Q: How does a small helical protein grip a surface where greasy methionine, leucine and isoleucine side chains lie beside charged arginines? That is the problem posed by this helix-turn-helix domain protein from Caldalkalibacillus thermarum.

Target: MHIGRRMAMIRRSLGVSQEWVAKGIVSRSHYSNIENGRYMPAPDVLELIAKKLNVPDKYLIEHNVPDRKLCR

Starting minibinder: SEEERRRRELERLKALSRRDPRRFGRIAEEHGSPAGVRLARNAMRVAEEISSPEEMAEFLEITRFLMSDQIARILAQ

Predicted complex (target, then binder):
């Protein structure tokens, strides 16, 4: 699951809009592109989004044990 | 009648959560408030779009974290 899809799942579960999450961080259209997997959010943007969603940023980032070499 | 509506909603959430009854069942039982029911309903709808067991397991951990404390803070706006 890519990071934008995870963000979208959390946002929809909370019942808040893309505009609400994006406000003060990025444009709504840029936020929508992040959710659709077109852009990887910068680390500072991701942290702000995680705070808006009131989740630790680890719930947005893939775990460090995937098969695809994100392990050290 | 309101109690009956909440009970029907809880039964729907329990039926959906049979794939992982610990997560959805716990959410529905711990949230007797309208906000908690809304979160559980929204989480159920999101879960219906998940086709991977790995993604489902991740989502259910996240929904456990999204319990009433999270709902209250997010919806206080």
């Amino acid at each position: 699951m890519h990071i934008g899809r995870r963000m979208a799942m959390i946002r929809r579960s909370l019942g808040v809009s893309q505009e609400w999450v994006a406000k003060g961080i990025v444009s709504r259209s840029h936020y929508s592109n992040i959710e659709n997997g077109r852009y990887m959010p910068a680390p500072d943007v991701l942290e702000l989004i995680a705070k808006k969603l009131n989740v630790p940023d680890k719930y947005l980032i893939e775990h460090n044990v995937p098969d695809r070499k994100l392990c050290r | 009648s309101e109690e009956e509506r909440r009970r029907r909603e809880l039964e729907r959430l329990k039926a959906l959560s049979r794939r992982d009854p610990r997560r959805f069942g716990r959410i529905a039982e711990e949230h007797g408030s309208p906000a908690g029911v809304r979160l559980a309903r929204n989480a159920m709808r999101v879960a219906e779009e998940i086709s991977s067991p790995e993604e489902m397991a991740e989502f259910l951990e996240i929904t456990r974290f999204l319990m009433s404390d999270q709902i209250a803070r997010i919806l206080a706006q």

A: The binder's second and third helices meet the greasy patch with hydrophobic residues and the arginines with glutamates. All structures and outcomes here are model predictions, not experimental results.

Q: The first mutant changes the binder from L to E at position 39 and E to D at position 55. What happens?

A: L39, in helix 2, rests against target S13 and L14; E55, in helix 3, touches target M1 and forms a salt bridge with R5. The pair is predicted to impair binding. No reliable pose emerges, and either the added charge or the shortened acid could be responsible.

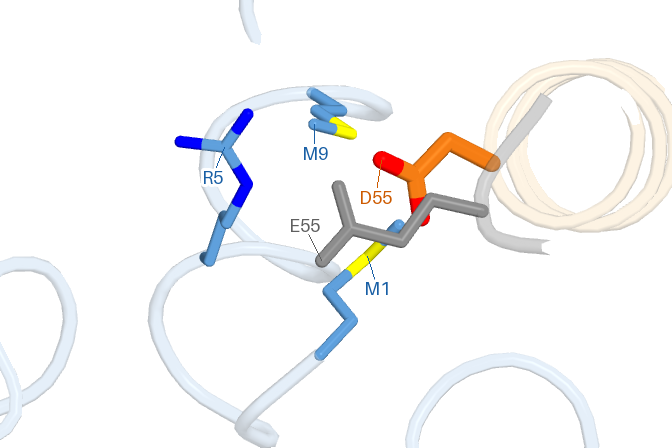
E to D at position 55, overlaid on the parent's pose near target M1, R5 and M9, with the old side chain gray, the new orange and the target blue. Each close-up shows one of several predicted models, with close polar atoms joined by dashes; the discussion ignores those that don't recur across predictions.

Q: What about E to K at position 58 with Q to F at position 77?

A: E58 pairs with target R6, and the terminal Q77 touches target W20. Binding is predicted to be impaired, with no dependable placement. Lysine may repel the arginine, though the phenylalanine's share is unknown.

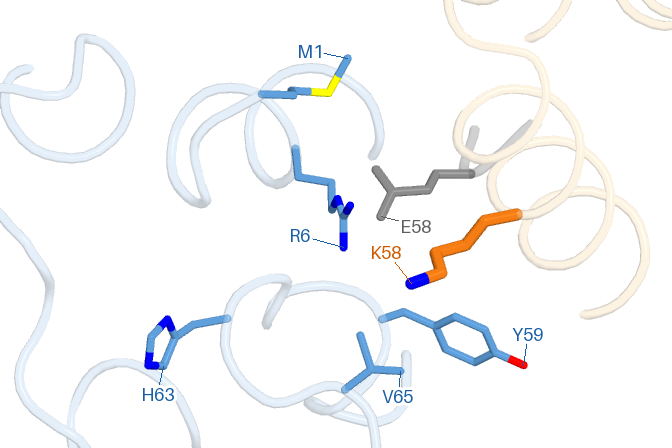
E to K at position 58, with target M1, R6, Y59 and H63.

Q: And N to L at position 42 with I to Y at position 62?

A: N42 lies against target S13, and I62 against target R6 and Y59. This mutant is predicted to impair binding. Its pose is uncertain; lost polarity or added bulk might explain that.

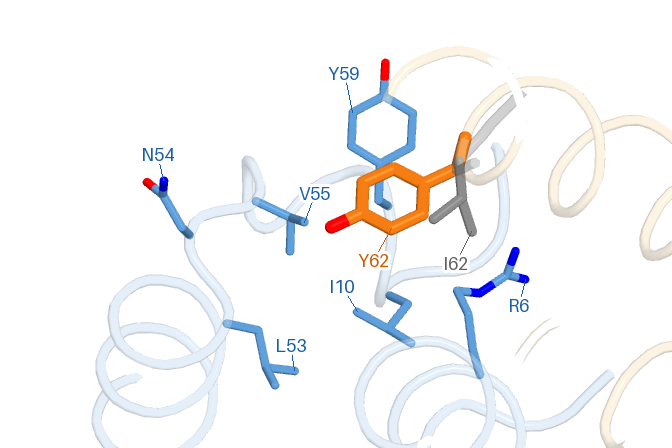
I to Y at position 62, overlaid on the parent's pose near target R6, I10 and Y59.

Q: How do A to Y at position 43 and F to N at position 59 fare?

A: A43 only grazes target S13, while F59 covers target M9. Predicted binding is essentially unchanged. Y43 meets S13, N59 still touches M9, and binder E61 and R73 gain polar contacts, but binder L39, V46 and I50 lose packing. These may cancel out. The parent sequence stays.

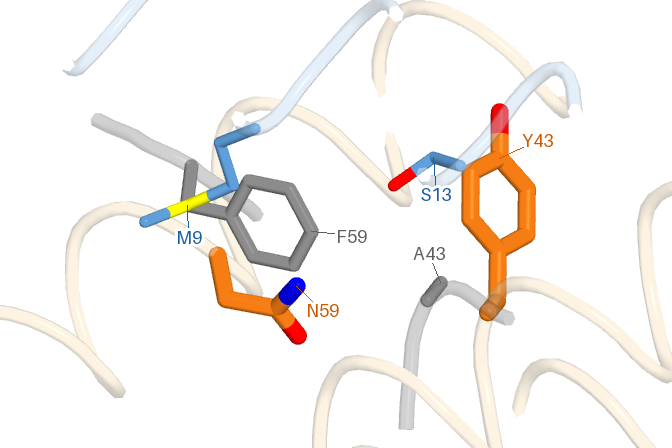
A to Y at position 43 and F to N at position 59, with target M9 and S13.

Q: What does V to I at position 46 do?

A: V46, in helix 2, sits against target M9 and R12. The substitution is predicted to improve binding greatly, and this becomes the parent sequence. I46 touches target R12 and S13. Hydrogen bonds appear from binder N42 to the target's R12 backbone, E58 to its M1 backbone, and R73 to its N54. The extra carbon may seat the whole binder better.

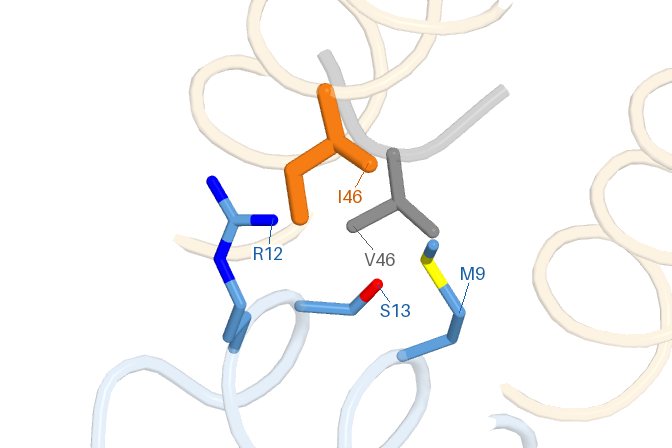
V to I at position 46, with target M9, R12 and S13.

Q: And E to D at position 58?

A: E58 now touches target M1, bonds to its backbone and pairs with R6. Shortening it is predicted to impair binding severely. D58 keeps the salt bridge and touches target M1 and H63, but the backbone bond disappears, as does binder R73's bond. Reach seems to matter as well as charge.

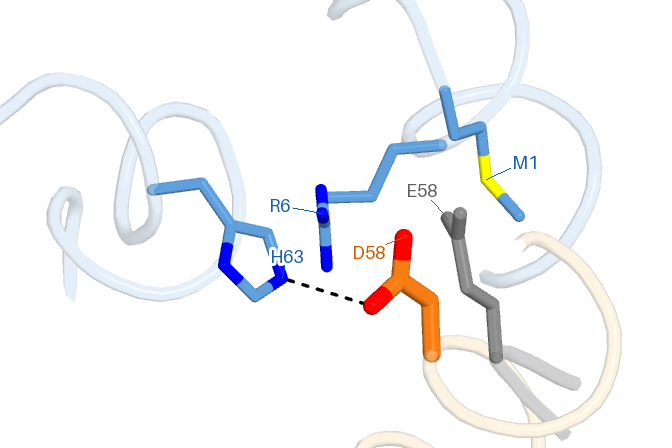
E to D at position 58, with target M1, R6 and H63.

Q: What about I to F at position 46?

A: I46 leans on target R12 and S13. Binding is predicted to be greatly impaired. F46 touches target M9 and R12, while binder N42 and E58 lose their bonds to the target backbone. The ring probably shifts the binder's seating.

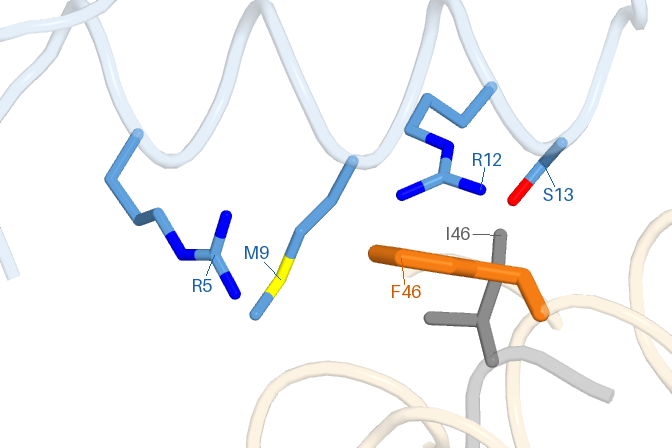
I to F at position 46, with target M9, R12 and S13.

Q: Suppose I goes to T at position 62 and F to W at position 65?

A: I62 contacts target R6 and I10; F65 lies across target V55, P56 and Y59. Together the substitutions are predicted to impair binding sharply, leaving no trustworthy pose. Threonine offers less hydrophobic surface and tryptophan needs more room; either could hurt.

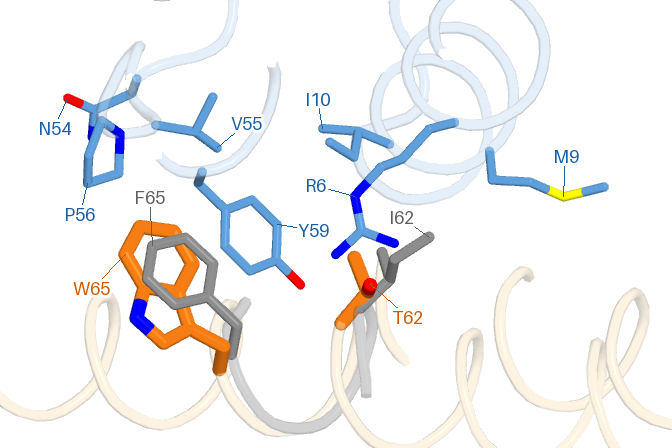
I to T at position 62 and F to W at position 65, overlaid on the parent's pose near target I10, V55, P56 and Y59.

Q: How about L to Q at position 39?

A: L39 touches target S13. This single change is predicted to impair binding heavily. The binder has no settled placement, suggesting that this spot prefers a nonpolar side chain, even beside a serine.

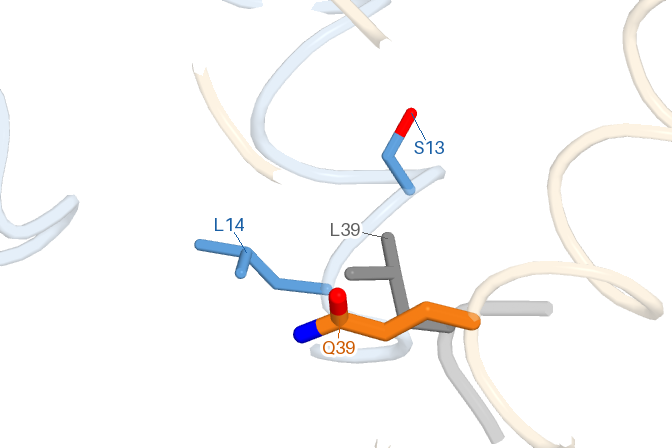
L to Q at position 39, with target S13 and L14.

Q: And E to Y at position 61 with L to I at position 66?

A: E61 hydrogen-bonds to target H63, and L66 rests on target I10. The pair is predicted to impair binding greatly. With no credible pose, the loss of the acid and the altered branching cannot be told apart here.

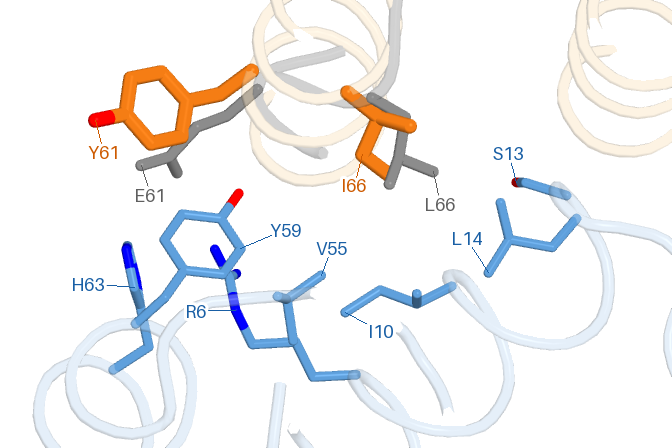
E to Y at position 61 and L to I at position 66, overlaid on the parent's pose near target I10 and H63.

Q: What follows from L to A at position 39 and I to V at position 62?

A: L39 meets target S13, and I62 target R6 and I10. Predicted binding is badly impaired, and the pose is unresolved. Both substitutions remove carbon, so they may leave gaps at the interface.

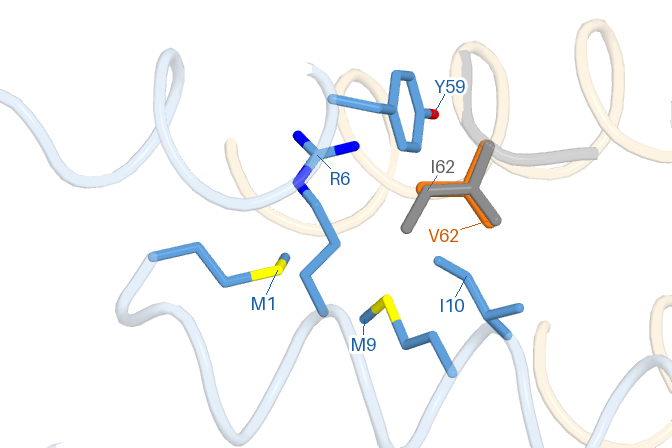
I to V at position 62, with target R6, M9 and I10.

Q: And R to S at position 73?

A: R73, late in helix 3, hydrogen-bonds to target N54. Serine is predicted to impair binding. It makes no lasting contact, probably because it is too short.

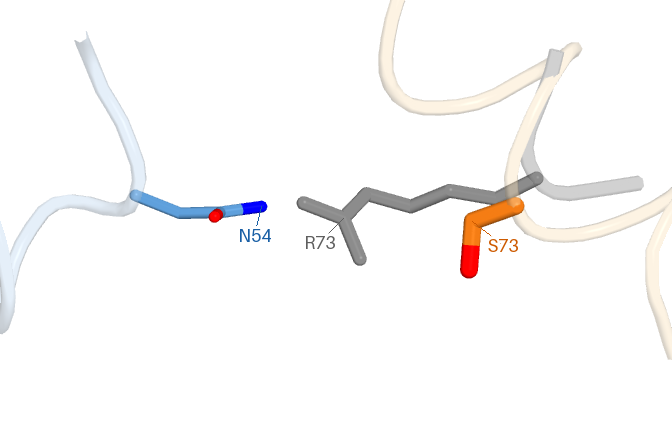
R to S at position 73, with target N54.

Q: What about E to Y at position 61 alone?

A: E61 is the partner of target H63. Even alone, the substitution is predicted to impair binding severely, with no reliable pose. The earlier double mutant therefore says little about position 66. A bulky ring may be a poor replacement for an acid near target H63 and R6.

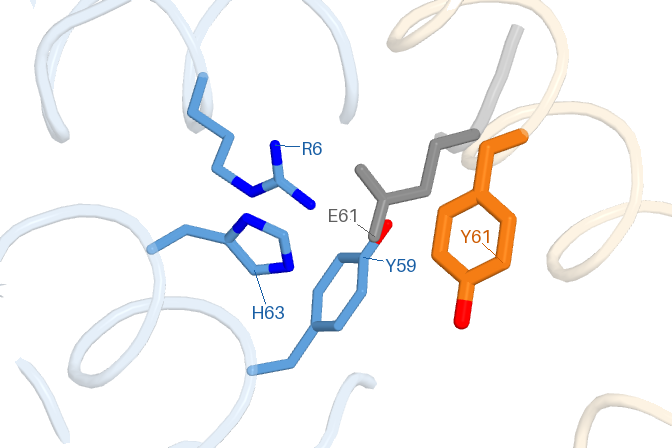
E to Y at position 61, overlaid on the parent's pose near target R6, Y59 and H63.

Q: How do E to Q at position 55 and E to I at position 58 fare?

A: E55 pairs with target R5; E58 pairs with target R6 and bonds to the M1 backbone. This mutant is predicted to impair binding greatly. No convincing complex forms, plausibly because neutral side chains cannot offset the arginines' charge.

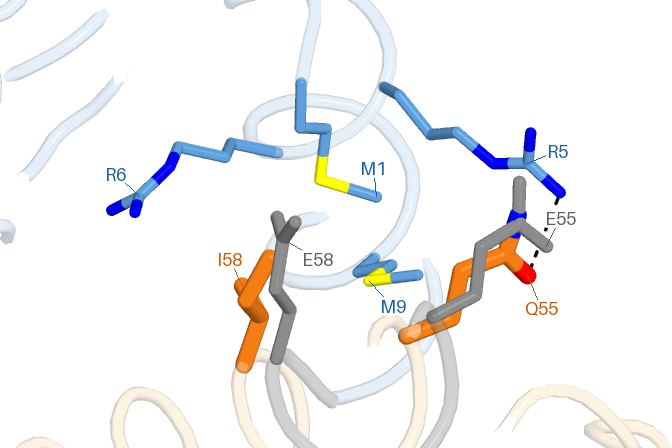
E to Q at position 55 and E to I at position 58, with target M1, R5 and R6.

Q: And I to P at position 46?

A: I46 sits mid-helix against target R12 and S13. Proline is predicted to impair binding drastically. The placement is uncertain; lacking a backbone NH, proline probably distorts helix 2.

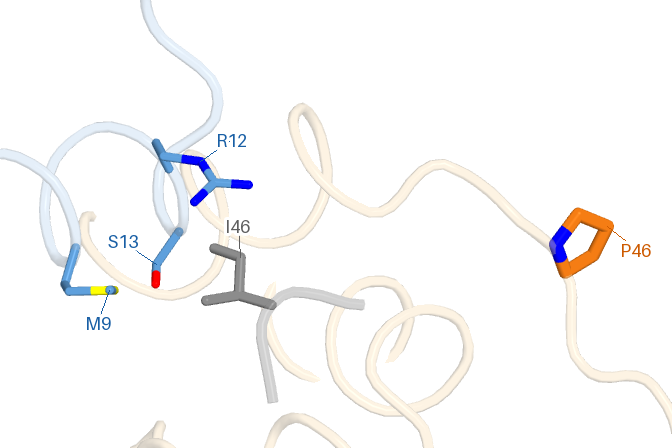
I to P at position 46, overlaid on the parent's pose near target M9, R12 and S13.

Q: What about F to Y at position 59 with D to R at position 69?

A: F59 covers target M9, and D69 just brushes target N54. The pair is predicted to improve binding, and both enter the parent sequence. Binder Y59 keeps the M9 contact and hydrogen-bonds to target S13, while R69 bonds to the backbone of target L53 and N54. Binder E61 gains a bond to the target's Y59, and R73 loses its bond. The new hydroxyl and arginine's reach could each contribute.

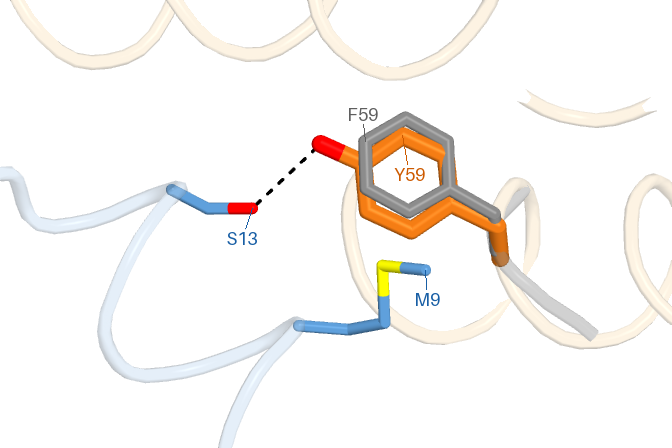
F to Y at position 59, with target M9 and S13.

Q: And S to A at position 17 with Q to E at position 70?

A: Neither S17, in helix 1, nor Q70 holds a persistent target contact in this parent. Binding is predicted to improve, so both substitutions are carried forward. The new residues also lack stable contacts, so the interface does not explain the gain. Alanine's preference for helices might play a part.

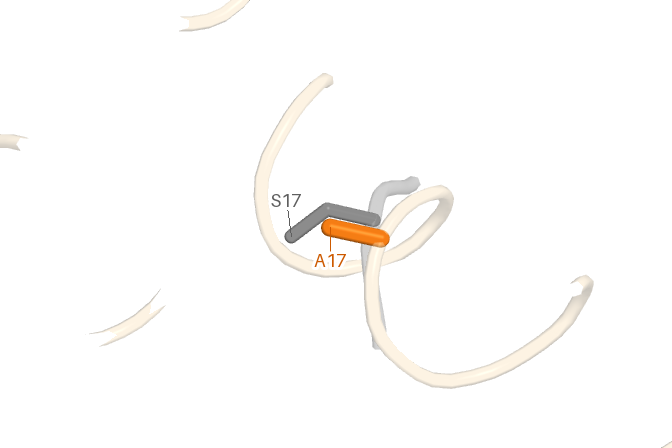
S to A at position 17, with no target residue close enough to draw.

Q: Suppose L goes to F at position 39 and E to L at position 55?

A: L39 touches target S13; E55 touches target M1 and pairs with R5. These changes are predicted to impair binding. Both new residues keep those neighbors, but the R5 salt bridge goes, as does binder E58's with R6, and binder I46 and L66 lose some packing. Lost charge pairing is a likely cause, though the ring may contribute.

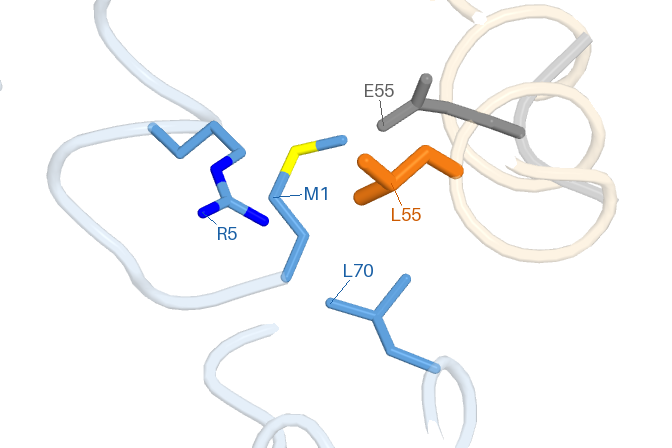
E to L at position 55, with target M1 and R5.

Q: What about N to F at position 42?

A: N42 bonds to the backbone of target R12 and S13. Phenylalanine is predicted to impair binding greatly, and no clear pose remains. Its ring cannot supply those hydrogen bonds and may crowd the helices.

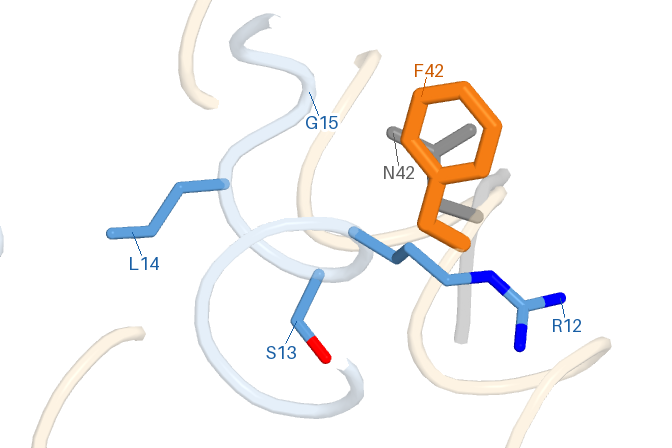
N to F at position 42, with target R12, S13, L14 and G15.

Q: Which design comes out best?

A: The one carrying A17, I46, Y59, R69 and E70. It has a confidently modelled interface and is predicted to improve binding greatly over the start.

Final minibinder: SEEERRRRELERLKALARRDPRRFGRIAEEHGSPAGVRLARNAMRIAEEISSPEEMAEYLEITRFLMSREIARILAQ

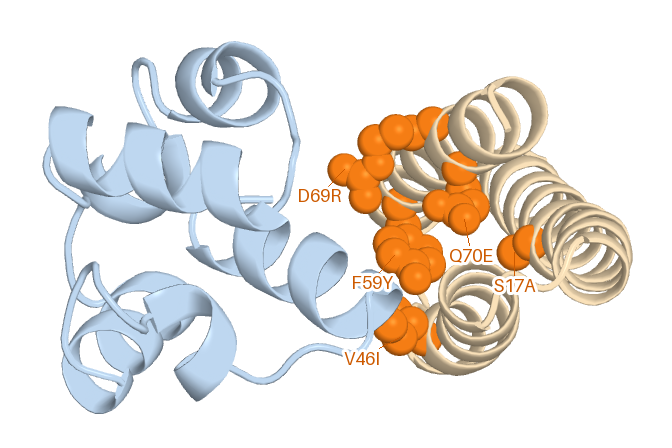
The final complex, with the target pale blue, the binder pale orange and side chains that differ from the start as orange spheres.

Q: What does this target want from a binder?

A: The predictions favor closely fitted hydrophobic residues: leucine at binder position 39 against target S13, and isoleucine at 46 against target M9 and R12. Binder I62, F65 and L66 cover target R6, I10, L14 and the V55 region, though none is varied alone.

Around them, the predictions favor glutamates at binder positions 55 and 58, facing target R5 and R6, and at 61; the untested E49 pairs with target R12. Hydrogen bonds complete the interface, with binder N42 reaching the target backbone and, supported only as a pair, Y59 reaching target S13 and R69 the backbone of target L53 and N54.

They disfavor aromatic rings at binder positions 42, 46 and 61, proline at 46, glutamine at 39, a shorter acid at 58, and giving up the charges that face the target's arginines.